The target is a DUF1330 domain-containing protein from Bacteroidota.

Target sequence: MNLHNQISPTPDQLKALMALPKDQPVVMLNILKFNGEEGKAAYQRYLQNAMPFVKKSEGKLIWKGKALHTVIGDPDDQPDVFLLVEYPSIAHFLAMVADPGYQEVAKDRTLGLKYGGLIASGKDVAIW

Starting nanobody, numbered sequentially along the chain: QVQLQESGGGLVQAGGSLRLSCAASGSNFKVYAMGWYRQAPGKQRELVAAILRDGGAAYANSVKGRFTISRDNAANTVYLQMNSLKPEDTAVYYCNVQAQLQGALPVSYWGQGTQVTVSS

Predicted structure:
Amino acid sequence: MNLHNQISPTPDQLKALMALPKDQPVVMLNILKFNGEEGKAAYQRYLQNAMPFVKKSEGKLIWKGKALHTVIGDPDDQPDVFLLVEYPSIAHFLAMVADPGYQEVAKDRTLGLKYGGLIASGKDVAIW
Amino acid sequence: QVQLQESGGGLVQAGGSLRLSCAASGSNFKVYAMGWYRQAPGKQRELVAAILRDGGAAYANSVKGRFTISRDNAANTVYLQMNSLKPEDTAVYYCNVQAQLQGALPVSYWGQGTQVTVSS
């Protein structure tokens, strides 16, 4: 899994996201690496200022965790933080990211991250 | 669709300077942010520097004070001035442009890469 050089989707990744079922809940897994202490501070500002937009789109931060240690994998490949944000649908997520107010506060996300992986996952979707 | 044209790479002695440029072209897009990443052989691609439309910039700690990112908004062009180059700066440098089509989510476009080689 190569998340190390991305902070926004490619055109193909966005197209694939838009092709997913639109009326099912989605949990967005954020895998974050900060650009030093200045980057960490910028991301904290972003998260604080972005939460009203997350809430407006009925999103919910359901889990946050600091990455402590890479137990399996490349030891040089360790993010700083994981976030799980749940939305009622992909359409709710897309509406948030299209909001010009959100895009203004998201400038701090762009400056704050060395990388920011984002994976859409299904809530309670049958795995087997 | 956004197309990127990179230039400015090459071979330089340690302590020397290079200037990279990357111009974004296409129709019906707005540039949200621009930046440079680099990848040395056998290593992961890493952020070097990023710049917002308003000039706000961030740098990797390894290049602070040596590299300067700048942009020409009218030409949709980003520059990376690389001074005091070290052998560890040897890598393929990739231009990244985050572009918005009609108010959509900013989407990353990548250049083909330009080789920078710093000899000792």

All structures and outcomes here come from computer prediction, with nothing measured in a lab.

The first trial pairs G56→S in the nanobody's CDR2 with S108→T in CDR3, and the calculation strongly disfavors it. Originally, G56 grazes target L111, while S108 hydrogen-bonds to target S8 and the backbone of P9. Threonine keeps the hydroxyl but adds a branch that may crowd this spot. The variant has no reliable predicted pose, however, and neither mutation can be singled out.

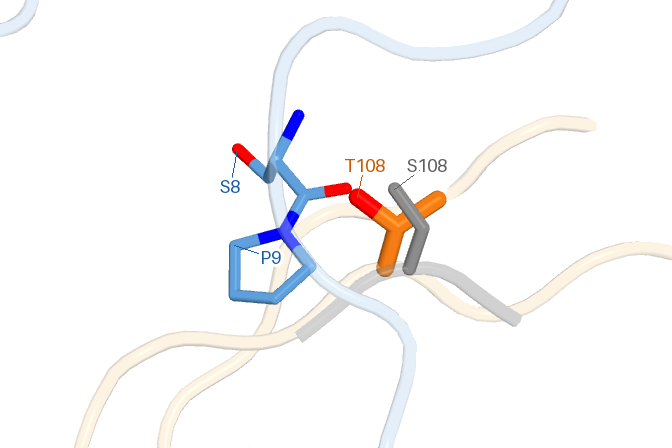
S108→T beside target S8 and P9, with the old side chain gray, the new one orange and target residues blue. The close-ups each come from a single predicted structure, whose polar contacts are dashed; the text counts only contacts that most of the models share.

Trial 2, S108→L with Y109→R in CDR3, is also strongly disfavored. Leucine cannot make serine's side-chain hydrogen bond, and arginine puts a charge where a ring lay against target P11. Either could matter, but the model cannot place this variant with confidence.

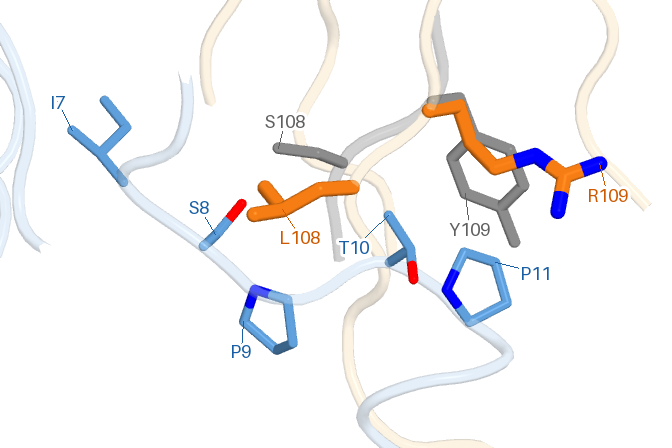
S108→L and Y109→R, laid onto the earlier pose, with target I7 through P11.

Next comes L52→G in CDR2, which the calculation disfavors by a wide margin. The leucine nestles against target K107, T110 and L111. Glycine removes that nonpolar surface and no dependable pose remains, suggesting that this side chain is an anchor.

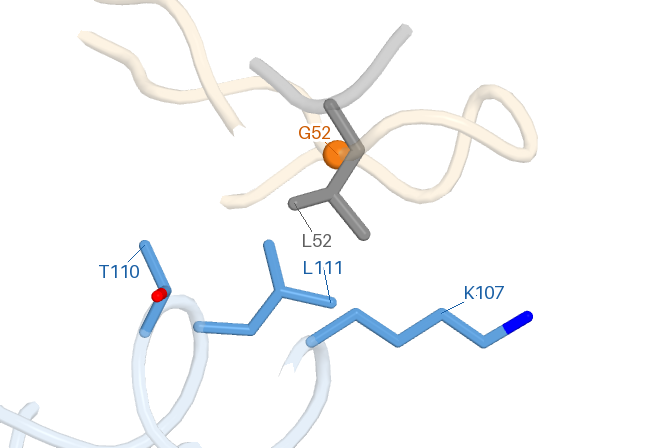
L52→G with target K107, T110 and L111.

The CDR3 pair G103→L and L105→R is heavily disfavored. The backbone of binder G103 hydrogen-bonds to target Q103, and L105 touches target P9 and V97. Leucine could restrict the loop, and arginine brings charge to a greasy patch, but with the pose uncertain these remain guesses.

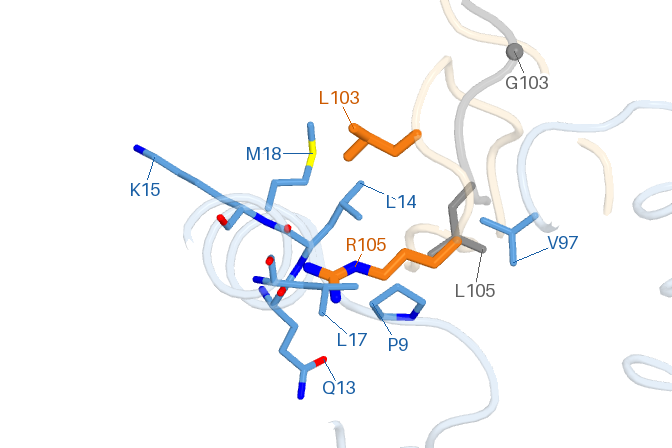
G103→L and L105→R, laid onto the earlier pose, near target P9, L14 and V97.

Trial 5 makes R53→D in CDR2, and the calculation favors it. Arginine has no consistent partner, whereas aspartate forms a salt bridge with target K107. Reversing the charge beside that lysine probably explains the gain, although framework contacts also appear, including a bridge from binder K43 to target D76. R53→D enters the working design.

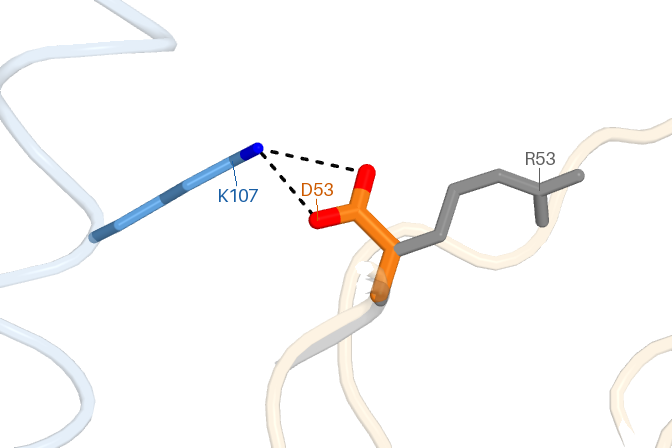
R53→D with target K107.

A58→S in CDR2 together with L105→M in CDR3 is favored too. Serine touches target L111, as alanine does. In the working design L105 meets target L14 and V97, while the flexible methionine meets P9 and V97. Binder V107 regains contact with target P9, and the K43 bridge disappears. Credit cannot be divided between the mutations, and both are carried forward.

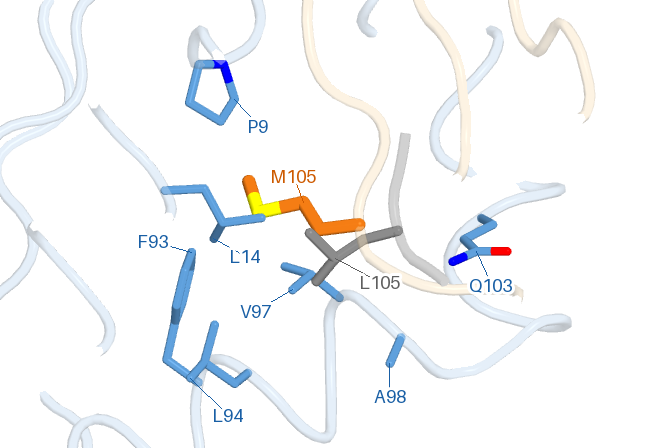
L105→M among target P9, L14, V97 and their neighbors.

Trial 7 tests L52→F, which is strongly disfavored. The ring reaches the same target residues as leucine: K107, T110 and L111. Other contacts shift, though, with binder Y59 losing its backbone hydrogen bond to target N35 and binder Q98 leaving target I7 and S8. Taken with the glycine result, this suggests a site that needs filling but has limited room.

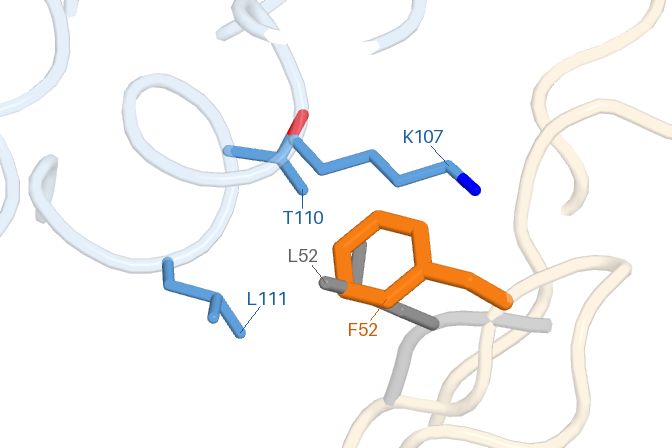
L52→F with target K107, T110 and L111.

The calculation sharply disfavors A33→T in CDR1. Alanine only brushes target T110, and threonine presses against it more fully. Meanwhile, neighboring binder Y32 loses its hydrogen bonds to the backbone of target Q103 and K107, along with its packing against K107. The added bulk appears to disturb a more valuable neighbor.

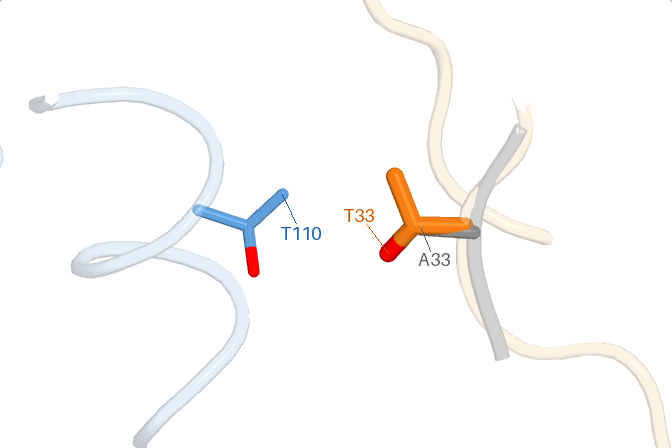
A33→T with target T110.

In trial 9, G56→R is favored. Where glycine scarcely reaches the target, arginine lies along L111 and forms a salt bridge with D108, so both its hydrocarbon stem and its charged tip find partners. That seems to outweigh a new close approach between two acids, binder D54 and target E104. The working design now carries R53→D, G56→R, A58→S and L105→M.

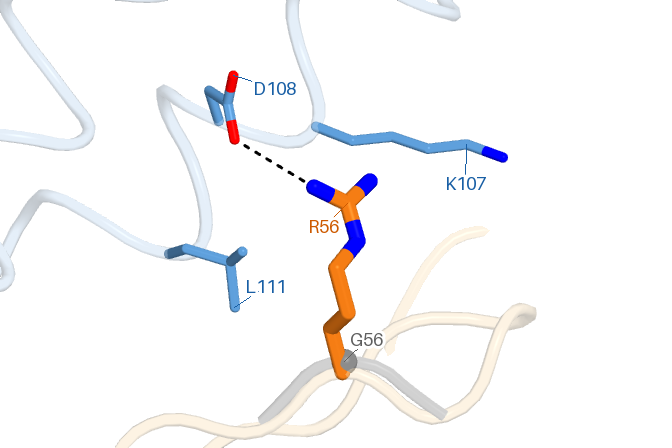
G56→R with target K107, D108 and L111.

A104→M in CDR3 is neither favored nor disfavored. Methionine keeps alanine's backbone hydrogen bond to target Q103 and adds contact with target L14 and M18, but binder G103 loses its own bond to Q103. Gain and loss may cancel, and the working design keeps alanine.

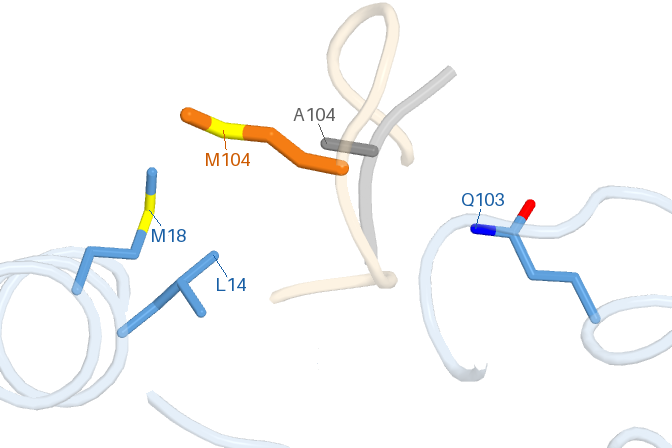
A104→M with target L14, M18 and Q103.

Trial 11 combines R56→S with S108→N and is disfavored. Serine at 56 gives up the bridge to target D108 and most of the contact with L111. Asparagine at 108 still hydrogen-bonds to the backbone of target S8 and P9, though in an altered pattern. The lost bridge is a plausible cause, but the two effects are not separated.

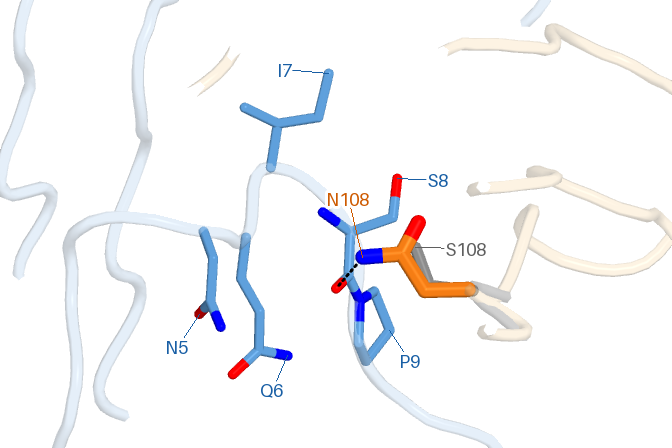
S108→N with target N5 through P9.

The calculation is essentially indifferent to M105→P. In the working design, methionine contacts target P9, L14 and V97, and proline retains the last two. Binder G103 and A104 lose their backbone bonds to target Q103, while binder P106 gains contact with it. The loop seems to tolerate this other nonpolar residue, but methionine stays.

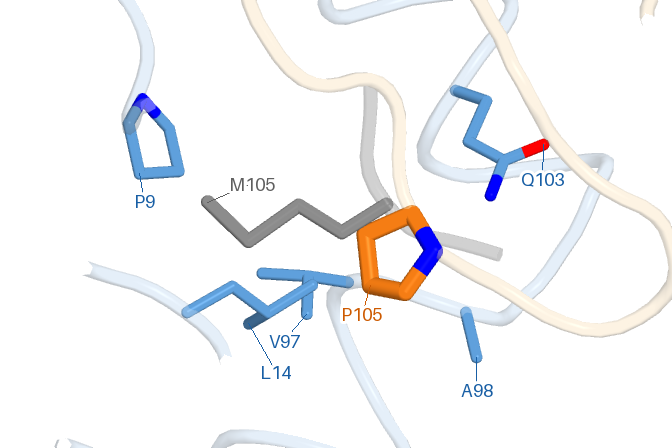
M105→P with target P9, L14, V97 and Q103.

R56→N with Y109→G is disfavored in trial 13. Asparagine, short and neutral, forms no bridge to target D108 and hardly meets L111. Glycine leaves target P11 without its aromatic partner. Both mutations remove contacts, so either may contribute.

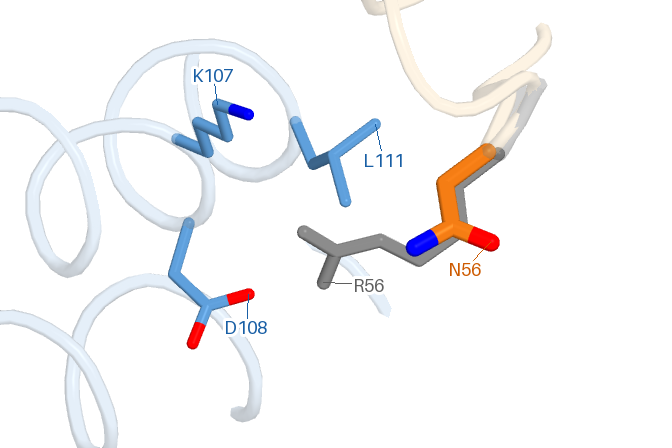
R56→N with target K107, D108 and L111.

The calculation also disfavors Y32→H in CDR1 paired with Q102→P in CDR3. Histidine stays against target K107 and hydrogen-bonds to T110, but lacks tyrosine's bonds to the backbone of Q103 and K107, perhaps because it is shorter. Binder position 102 has no lasting target contact either way, yet proline could reshape the loop, and adjacent G103 loses its hydrogen bond.

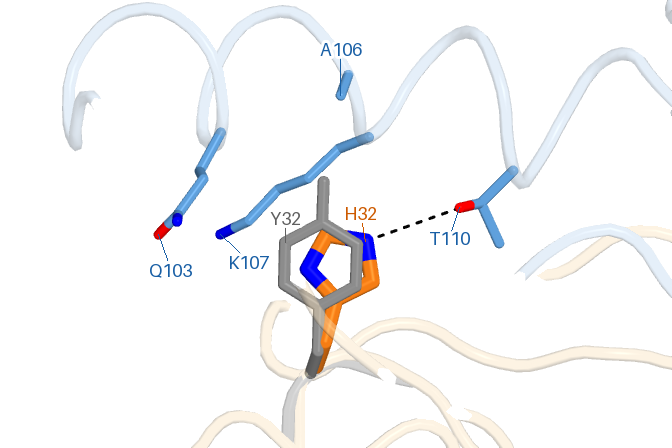
Y32→H with target Q103, A106, K107 and T110.

Y59→L in CDR2 comes out about even. Both residues hydrogen-bond to target N35 through their backbone, which likely explains why the side chain matters little. The working design retains tyrosine.

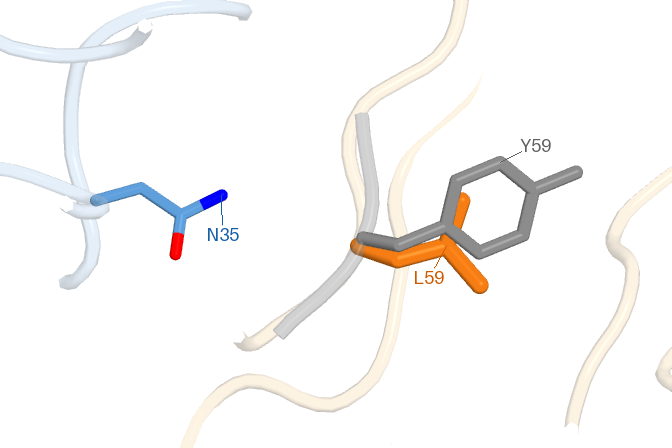
Y59→L with target N35.

Trial 16, M105→E with Y109→V, is disfavored. Glutamate still touches target L14 and V97 but loses P9, and its charge is a poor chemical match for these nonpolar residues. Valine fails to maintain tyrosine's contact with target P11. Binder G103 also loses its hydrogen bond, and the cost cannot be assigned to one mutation.

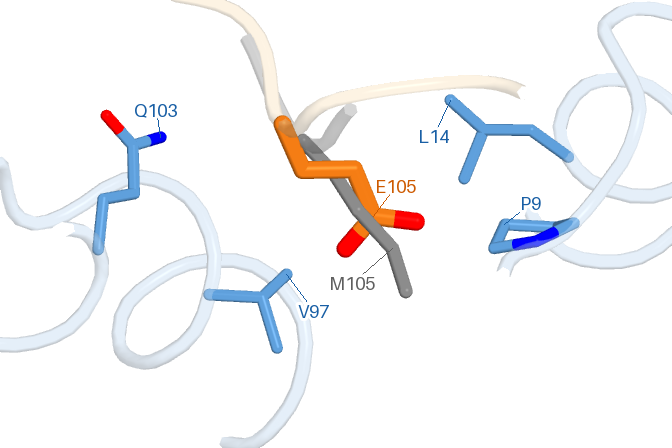
M105→E with target P9, L14, V97 and Q103.

Q98→F in CDR3 is disfavored by the calculation. Glutamine rests against target I7 and S8, whereas phenylalanine keeps only S8. Binder M105 picks up target L94 and A98, but binder Y32 loses both backbone-directed hydrogen bonds and its contact with target K107. As with A33→T, extra bulk seems to unsettle that tyrosine.

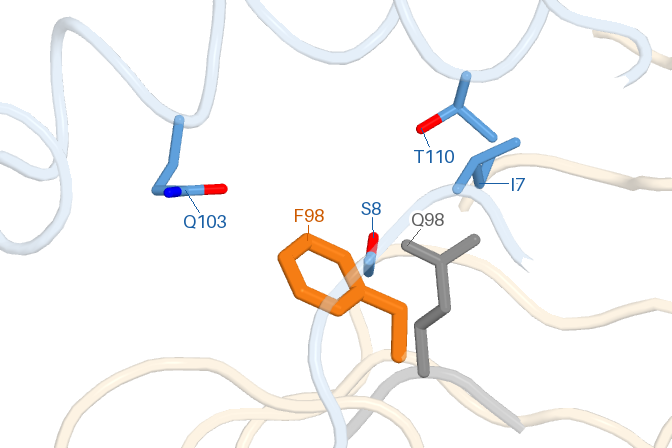
Q98→F with target I7, S8, Q103 and T110.

The best design overall carries R53→D, G56→R, A58→S and L105→M. The calculation strongly favors it over the starting nanobody and predicts its interface with confidence.

Final sequence: QVQLQESGGGLVQAGGSLRLSCAASGSNFKVYAMGWYRQAPGKQRELVAAILDDGRASYANSVKGRFTISRDNAANTVYLQMNSLKPEDTAVYYCNVQAQLQGAMPVSYWGQGTQVTVSS

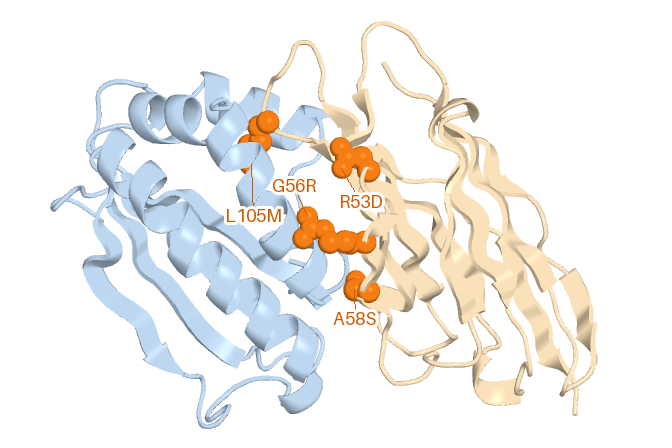
The final complex, with the target pale blue, the binder pale orange and side chains that differ from the start as orange spheres.

Along the target helix spanning Q103 to L111, the predictions favor matched charges and a close fit. Binder position 53 does well with an acid facing target K107, and 56 with an arginine reaching D108 and L111. Position 52 prefers leucine to both a gap and an aromatic ring. Binder Y32 appears important for its hydrogen bonds to the target backbone, so added bulk at binder 33 or 98 is best avoided.

Near the target's N-terminus, the favored designs use CDR3 to cover P9, P11, L14 and V97 with a nonpolar residue at 105, valine at 107 and tyrosine at 109, while binder S108 hydrogen-bonds to target S8 and P9. Variants that put a charge at 105 or replace S108 or Y109 are all disfavored, though each includes a second mutation. Binder 59 and 104 tolerate the substitutions tried. Throughout, the predictions favor new contacts that suit the target's local chemistry and leave the existing anchors in place.